# Tuning a minibinder against a 4'-phosphopantetheinyl transferase

The starting design is a 66-residue, four-helix minibinder against a Bacillaceae 4'-phosphopantetheinyl transferase domain-containing protein.

Target: MIEWEMTNSIPPLTKQVCQVWLADISDLQSWHIQLLDRKERERVQLFRNEQDRACFMIGCVISRFVLAAQLNVDPHEVPIDRTCPACRQAHGRPQLLGLSFQWSIAHSGKKVLVAFTDGTPVGVDVERLDNSSLLDIKQMANEVLTEEEKYHLFQAFPQEQRKVFYTYWTRKEAILKAMGKGLQISPLHVIVSAPHQIPRLLDFKDNPDCIHHAVMYPLEMDDSYVASLALLGDTCKRIERYDARMLLREGFR

Starting design: MTDIEYILFLVRKGDIDFLELLRMVRKILKKGNKKEYKEFLKEIIEIMEMRGDYSETFKRLLKEFE

This is the structural model for those sequences.
């Protein structure tokens, strides 16, 4: 069992590490809204349910805490840019212009993950296993899994099929997020290893050479979730796993 | 805000991945008014194509309604 270290002391992001912070939305605090910028606060008000709102806020807050520590500024002052390079609208992946820090945010159910690097493209994904019925999973598999991946899914016992499906999906999504491609590339173009195997990128049809530079990691969580992490470019990083409860409740020191 | 309006909000803001979008769209489509849902799918496809997104799944879903 890999354990998540609880701390509110944020270590430096060196080129040798990837930091992954895990949060539960129950740790959201009333003062967290004050850390967000104007655009983030406007977006908070548009979420229809409390769970989606809390996940968004927690992702923003963790991002701001960790990056503020690296920049030695107040969290509110971190200059996060979300401009989409294609259409210039504010739906793009969050970034710090002119700086090498990169991060990826994922949430599902009550959990939020934020992964951080210095200079290495990173992607993280998490899924609660009960997000979809088995019937829905069978229908969605036609759009997400290759024929070989579907074969492995449907050979699994029904009680394991959610875990098989979401393990494939989180591996594909982590890769797509690390590539910065989001909705631009079909999940069918991203071929990943089967759930019982060590996580690996096996083929990426749009740029096959990237399989030589992709490293994947499982992220162990409670039995209701699966999560995956992908890094591009560097092959040897230490993965530091932090529980954000103390950080969220107390702020960083 | 209706379910359709909320999904469009999430798409416009980039707060949704492919699987979540697919799941939400399929849930809406099960609820039933085919004419309204054709227009909904057309709008999603238009937004995605304007941004260079992969829209083929939703185009196939649209054809199933025709």

Binder helix 1 lies along target Leu46, Phe47 and Arg48. Helix 2 sets Phe18, Leu19 and Leu22 against a largely hydrophobic target surface including Met140, Trp169 and Leu183. The loop after helix 3 also meets target Leu183, and helix 4 reaches target Glu143.

Every structure and outcome here is computed, with no assay behind it. Each mutant is built on the running best and compared with it. Mutated positions are the binder's, and the partners they touch are the target's.

## 1. Positions 6, 52 and 54

Q: In helix 1, Tyr6 packs against Phe47 and Arg48 and hydrogen-bonds to Asp52. Loop residue Gly52 grazes Gln184, while Tyr54 meets Leu183 and Ser186. Does p.Tyr6Leu + p.Gly52Ser + p.Tyr54Gln raise predicted binding?

A: It doesn't; it lowers it sharply. Leu6 has no steady partner, Ser52 adds nothing, and Gln54 keeps only a backbone hydrogen bond to Leu183. Losing two aromatic surfaces probably hurts. The starting design stays.

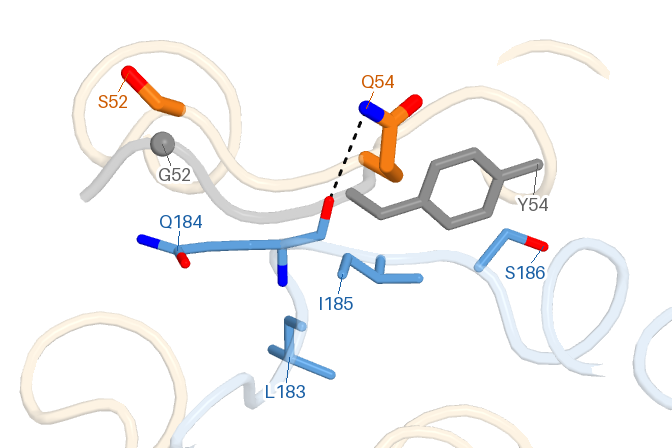
Binder p.Tyr54Gln and p.Gly52Ser near target Leu183, Gln184 and Ser186, with old side chains gray, new ones orange and target residues blue. Throughout, dashed lines are the polar contacts of just the one model drawn; the text goes by what most predictions agree on, which may be fewer bonds.

## 2. Positions 22, 23 and 26

Q: Along helix 2, Leu22 contacts Met140 and Glu143, Arg23 pairs with Glu127 and Ser132, and Arg26 brushes Gln139. Does p.Leu22Phe + p.Arg23Tyr + p.Arg26Asp favour modelled binding or disfavour it?

A: Disfavours it. Phe22 keeps the same partners, but Tyr23 gives up the salt bridge and Asp26 sits near Asp136, where like charges may repel. The mutant is dropped.

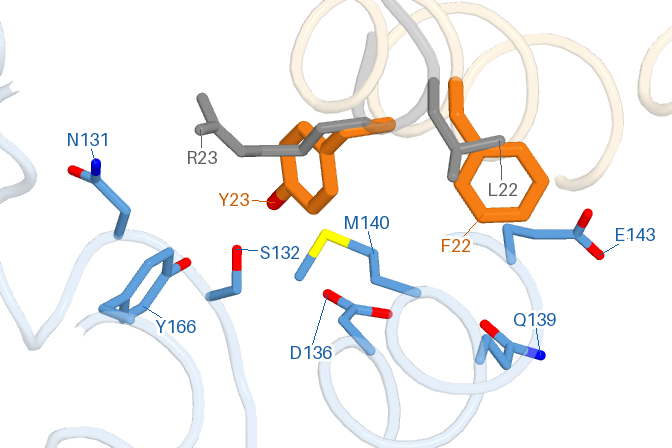
Binder p.Arg23Tyr and p.Leu22Phe near target Ser132, Met140 and Glu143.

## 3. Positions 13, 17 and 19

Q: Lys13, in helix 1, skims Arg43. Loop residue Asp17 touches Trp169 beside several acidic side chains, and Leu19 nestles among Met140, Phe165, Tyr166 and Trp169. Is the predicted effect of p.Lys13Asn + p.Asp17Ile + p.Leu19Tyr on affinity positive, negative, or null?

A: Strongly negative, and it is discarded. No reliable pose emerges, so contacts cannot explain it, though tyrosine may overfill Leu19's pocket.

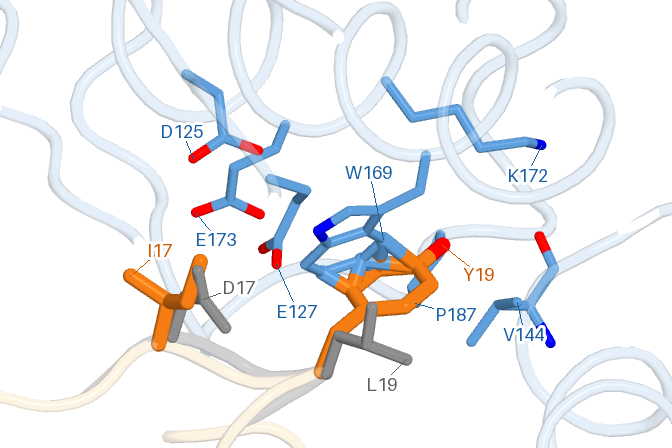
Binder p.Leu19Tyr and p.Asp17Ile with target Glu127, Trp169 and Glu173.

## 4. Positions 13, 19 and 60

Q: Lys13 lies near Arg43, Leu19 fills its pocket, and Arg60 in helix 4 forms a salt bridge with Glu143. Does p.Lys13Asn + p.Leu19Val + p.Arg60Gln raise computed binding?

A: It doesn't; binding is about flat, so nothing carries forward. Asn13 gains a backbone hydrogen bond with Arg43, Val19 trades Tyr166 for Val144, and Gln60 loses the bridge. Gains and losses may cancel.

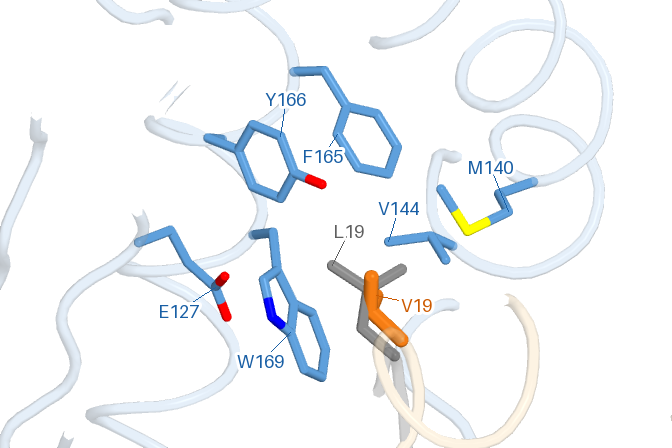
Binder p.Leu19Val among target Met140, Val144, Phe165 and Trp169.

## 5. Positions 23, 53 and 57

Q: Arg23 pairs with Glu127, loop residue Asp53 rests on Leu183, and Thr57 in helix 4 hydrogen-bonds to Glu143. Does p.Arg23Pro + p.Asp53Phe + p.Thr57His favour predicted binding or disfavour it?

A: Disfavours it heavily. Phe53 and His57 find extra partners, but the binder shifts and its Tyr6 loses Arg48 and Asp52. Proline plausibly distorts helix 2. The running best stands.

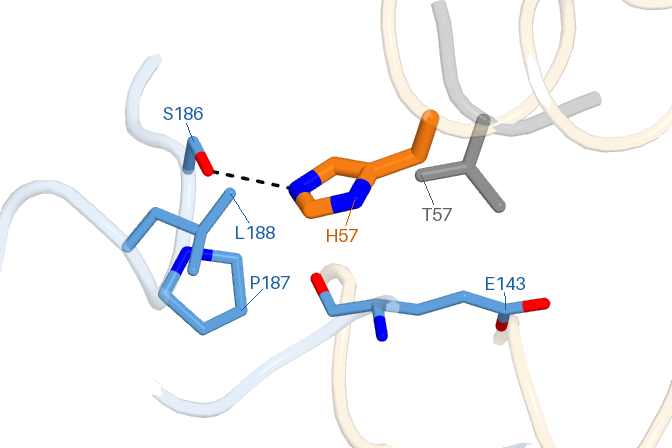
Binder p.Thr57His beside target Glu143, Ser186 and Pro187.

## 6. Positions 3 and 19

Q: Asp3, in helix 1, forms a salt bridge with Arg48, and Leu19 packs against Met140 and Trp169. Is the modelled effect of p.Asp3Pro + p.Leu19Phe positive, negative, or null?

A: Very negative, with no trustworthy pose to interpret. A ring at position 19 is again suspect, although proline also removes a charge. Neither mutation is kept.

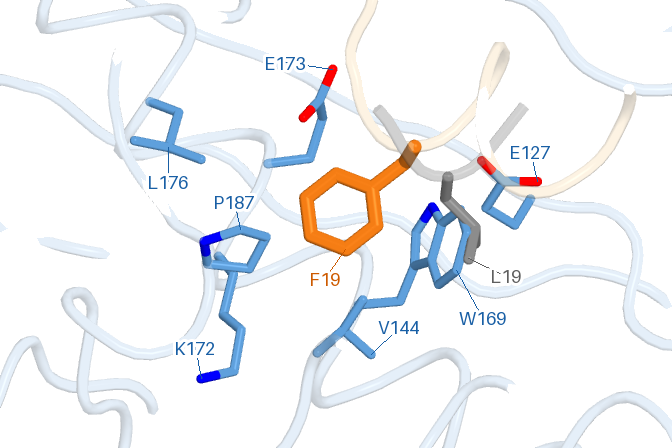
Binder p.Leu19Phe with target Val144, Trp169 and Glu173.

## 7. Positions 10 and 51

Q: Leu10 in helix 1 leans on Phe47, while Arg51 in helix 3 contacts Cys87 and hydrogen-bonds to His91. Does p.Leu10Ile + p.Arg51Lys raise predicted binding?

A: It doesn't; it lowers it. Ile10 loses Phe47 and Lys51 scarcely reaches His91, suggesting that even similar side chains can miss their partners. The starting design remains.

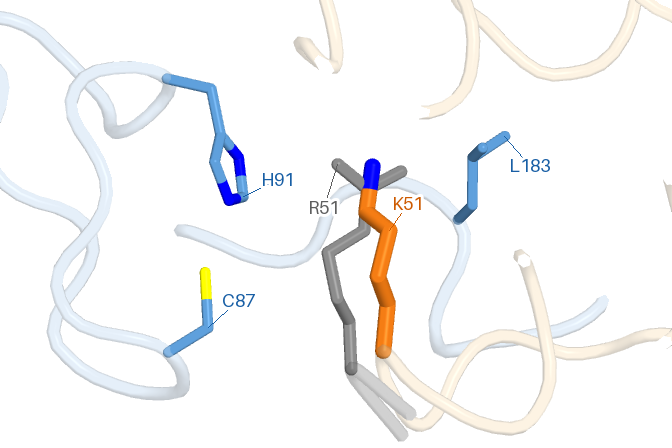
Binder p.Arg51Lys near target Cys87 and His91.

## 8. Positions 13 and 53

Q: Lys13 makes glancing contact with Arg43, Ala90 and His91, and Asp53 lies against Leu183. Does p.Lys13Glu + p.Asp53Trp favour computed binding or disfavour it?

A: Favours it, and this mutant becomes the running best. Glu13 forms a salt bridge and a backbone hydrogen bond with Arg43, while Trp53 packs on Leu183. Both the charge reversal and the hydrophobic pairing could contribute.

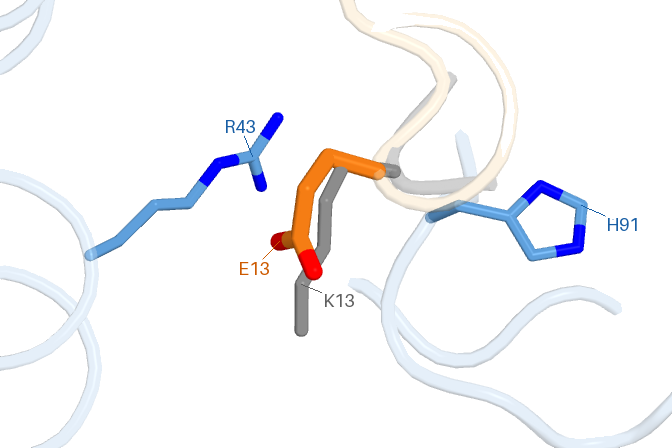
Binder p.Lys13Glu near target Arg43 and His91.

## 9. Positions 18 and 22

Q: Phe18 spans Glu143, Val144, Leu183 and Pro187, and Leu22 covers Met140 and Glu143. Is the predicted effect of p.Phe18Met + p.Leu22Val on affinity positive, negative, or null?

A: Markedly negative. Met18 retains only Leu183 and Pro187, and Val22 loses Met140. The smaller pair probably underfills this surface, and mutant 8 stays.

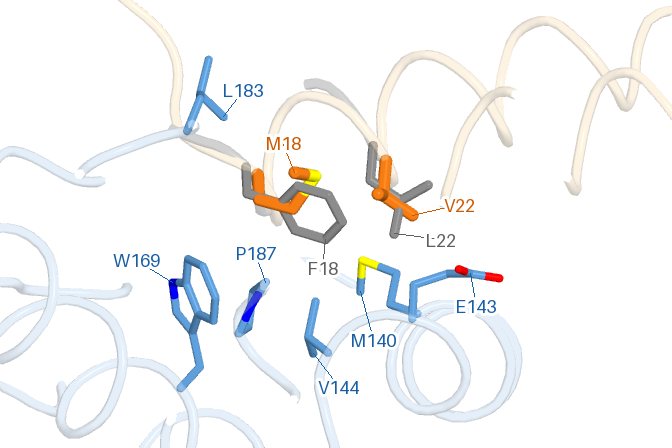
Binder p.Phe18Met and p.Leu22Val against target Met140, Glu143, Leu183 and Pro187.

## 10. Positions 10, 15 and 17

Q: Leu10 touches Phe47, and loop residue Asp15 now only grazes Arg43 and Phe47. Asp17 packs on Trp169, close to Asp125, Glu127 and Glu173. Does p.Leu10Lys + p.Asp15Glu + p.Asp17Asn raise modelled binding?

A: It does, and all three join the running best. Lys10 pairs with Asp52, while the longer Glu15 bridges to Arg43 and packs against Phe47 and Phe56. Asn17 keeps Trp169 without bringing negative charge to the acidic cluster. Better charge matching likely helps, though no mutation is tested alone.

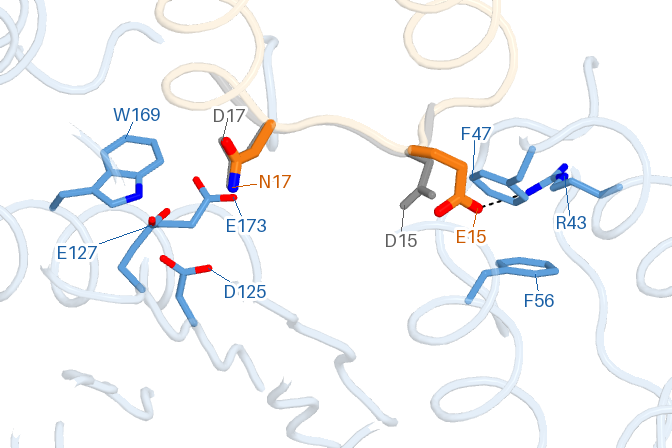
Binder p.Asp17Asn and p.Asp15Glu with target Arg43, Phe47, Glu127 and Trp169.

## 11. Positions 2 and 23

Q: Thr2, in the opening loop, makes a backbone hydrogen bond with Arg48, and Arg23 engages Glu127, Asn131 and Ser132. Does p.Thr2Ser + p.Arg23Met favour predicted binding or disfavour it?

A: Neither, it seems. Ser2 keeps the bond, and Met23 packs against Met140, perhaps offsetting the lost polar contacts. Mutant 10 stays.

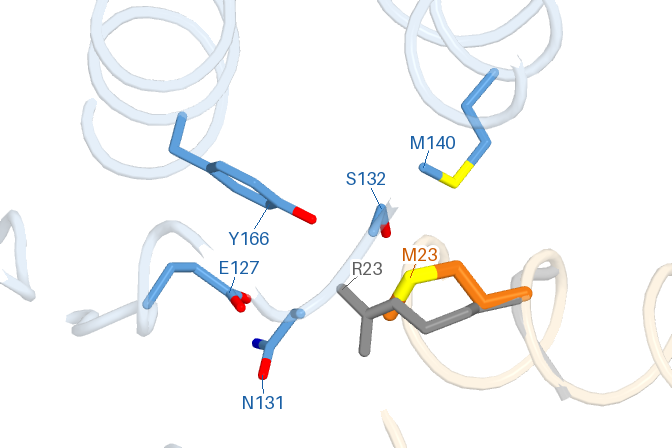
Binder p.Arg23Met near target Glu127, Ser132 and Met140.

## 12. Positions 23, 51 and 60

Q: Arg23 bridges to Glu127, Arg51 rests on His91, and Arg60 bridges to Glu143. Is the computed effect of p.Arg23Ser + p.Arg51Leu + p.Arg60Leu positive, negative, or null?

A: Steeply negative, so it is set aside. Leu51 still reaches His91, but both bridges vanish, and Ser23 offers little packing in return. Stripping three positive charges may poorly suit a target with so many acidic residues at the interface.

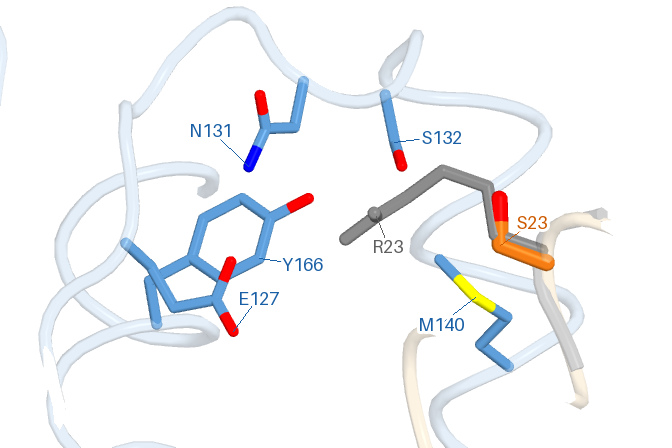
Binder p.Arg23Ser near target Glu127, Ser132 and Met140.

## 13. Positions 15, 17 and 51

Q: Glu15 contacts Arg43, Phe47 and Phe56, Asn17 touches Trp169, and Arg51 meets His91. Does p.Glu15Asp + p.Asn17His + p.Arg51Leu raise predicted binding?

A: It doesn't; it lowers it greatly. Asp15 keeps the salt bridge but loses Phe56, and Leu51 has no steady partner. These losses may outweigh His17's new hydrogen bond to Glu127. The running best holds.

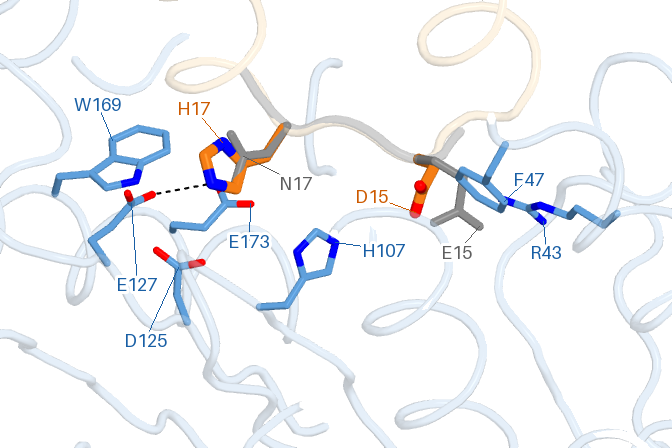
Binder p.Asn17His and p.Glu15Asp with target Arg43, Phe47, Glu127 and Trp169.

## 14. Positions 3 and 12

Q: In helix 1, Asp3 pairs with Arg48 and Arg12 brushes His91. Does p.Asp3Met + p.Arg12Val favour modelled binding or disfavour it?

A: Disfavours it strongly, and it is dropped. The pose moves, Val12 lands on Leu183, and the binder's first three residues all release Arg48. That salt bridge may help position helix 1.

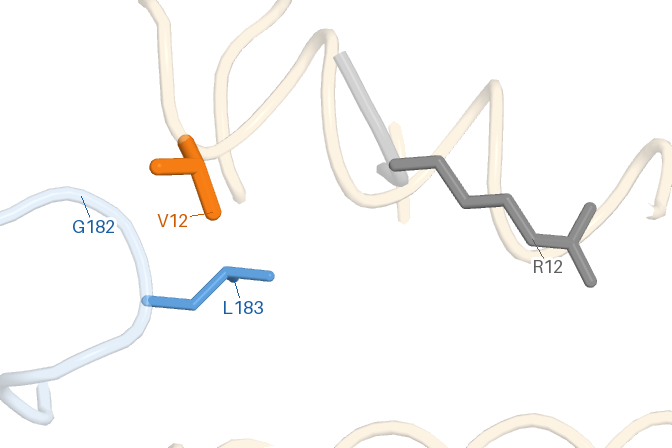
Binder p.Arg12Val near target Gly182 and Leu183, with the old binder laid onto the new pose.

## 15. Positions 15 and 19

Q: Glu15 bridges to Arg43 and packs on Phe47 and Phe56, while Leu19 occupies the pocket by Trp169. Is the predicted effect of p.Glu15Thr + p.Leu19Met on affinity positive, negative, or null?

A: Negative, by a wide margin. Met19 keeps the pocket contacts and adds Val144, but short, neutral Thr15 hardly reaches anything, a likely cost. Mutant 10 remains.

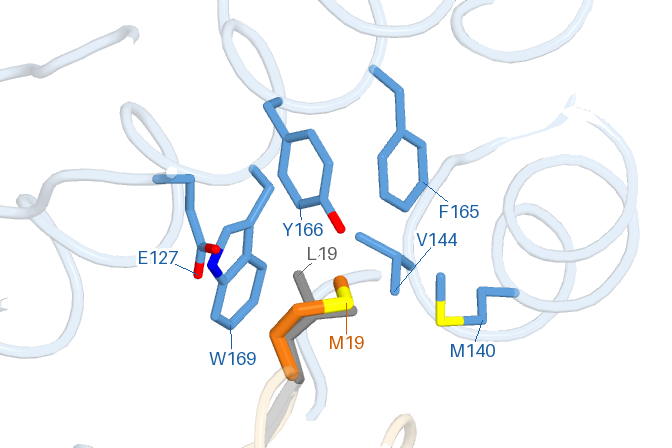
Binder p.Leu19Met among target Met140, Val144, Phe165, Tyr166 and Trp169.

## 16. Positions 26, 51 and 53

Q: Arg26 now hydrogen-bonds to Gln139, Arg51 touches His91, and Trp53 covers Leu183 and Gln184. Does p.Arg26Met + p.Arg51Asn + p.Trp53Gln raise computed binding?

A: It doesn't; it lowers it. Met26 packs on Gln139 and Met140 without the hydrogen bond, Asn51 retains His91, and Gln53 loses Gln184. The missing bond and ring could both matter. None is kept.

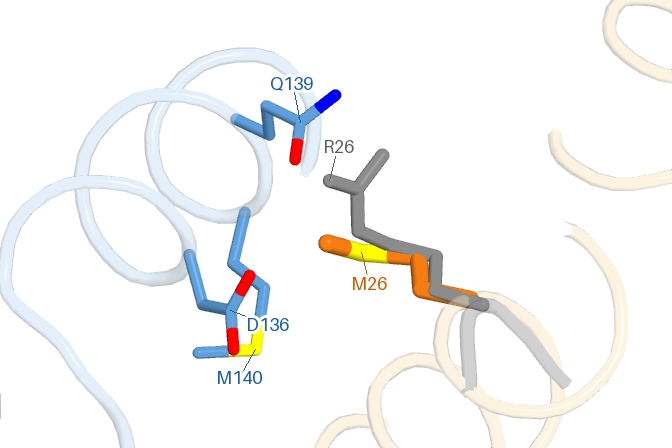
Binder p.Arg26Met near target Asp136, Gln139 and Met140.

## 17. Positions 2 and 24

Q: Thr2 has its backbone hydrogen bond with Arg48, while Met24 in helix 2 has no steady partner. Does p.Thr2Ser + p.Met24Arg favour predicted binding or disfavour it?

A: Neither, it appears, so the running best stays. Ser2 preserves the bond and Arg24 bridges to Asp52, but binder Arg23 and Arg26 lose their polar links, possibly cancelling the gain.

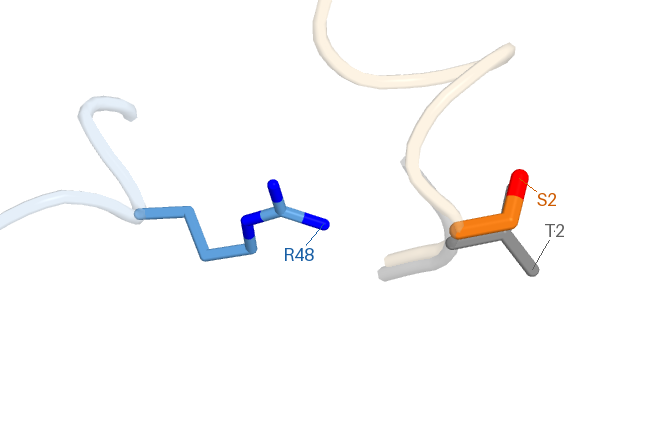
Binder p.Thr2Ser beside target Arg48.

## 18. Positions 19, 54 and 57

Q: Leu19 sits in its pocket, Tyr54 meets Leu183 and Ser186, and Thr57 hydrogen-bonds to Glu143. Is the modelled effect of p.Leu19Met + p.Tyr54Ser + p.Thr57Arg positive, negative, or null?

A: Severely negative, and it is not adopted. Ser54 loses Ser186, and Arg57 packs on Glu143 without hydrogen bonding. As in mutant 15, Met19 comes with binder Asn17 leaving Trp169, so methionine may share the blame.

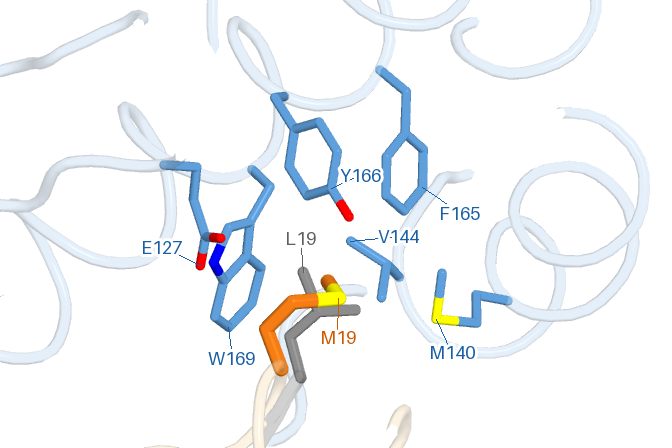
Binder p.Leu19Met within target Met140, Phe165, Tyr166 and Trp169.

## What this target wants

The best design is mutant 10, carrying p.Leu10Lys + p.Lys13Glu + p.Asp15Glu + p.Asp17Asn + p.Asp53Trp. It has a confidently modelled interface and is predicted to bind better than the start.

Final design: MTDIEYILFKVREGEINFLELLRMVRKILKKGNKKEYKEFLKEIIEIMEMRGWYSETFKRLLKEFE

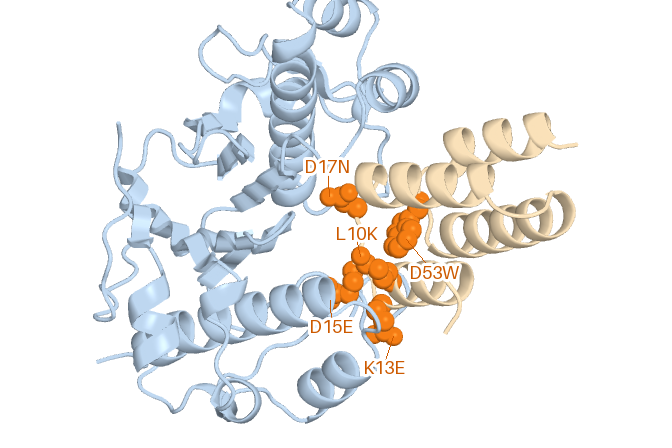
The final complex, target pale blue and binder pale orange, with side chains that differ from the start as orange spheres.

The predictions favour a hydrophobic centre of binder Phe18, Leu19 and Leu22, flanked by aromatic Tyr6, Trp53 and Tyr54. Around it they favour matched charges: binder Asp3 for target Arg48, glutamates at binder positions 13 and 15 for target Arg43, and binder Lys10 for target Asp52. Neutral binder Asn17 suits the target's acidic cluster, and binder Thr57 supplies a hydrogen bond to target Glu143.

Binder position 2 tolerates serine, and Arg23 and Arg60 can each be replaced in some combinations, whereas every mutant lacking Arg51 fares worse. The predictions discourage rings at binder position 19, shorter side chains at 15, shrinking 18 and 22 together, proline within helix 2, and acids facing acids. Because the mutations come in groups, these preferences remain inferences about individual positions.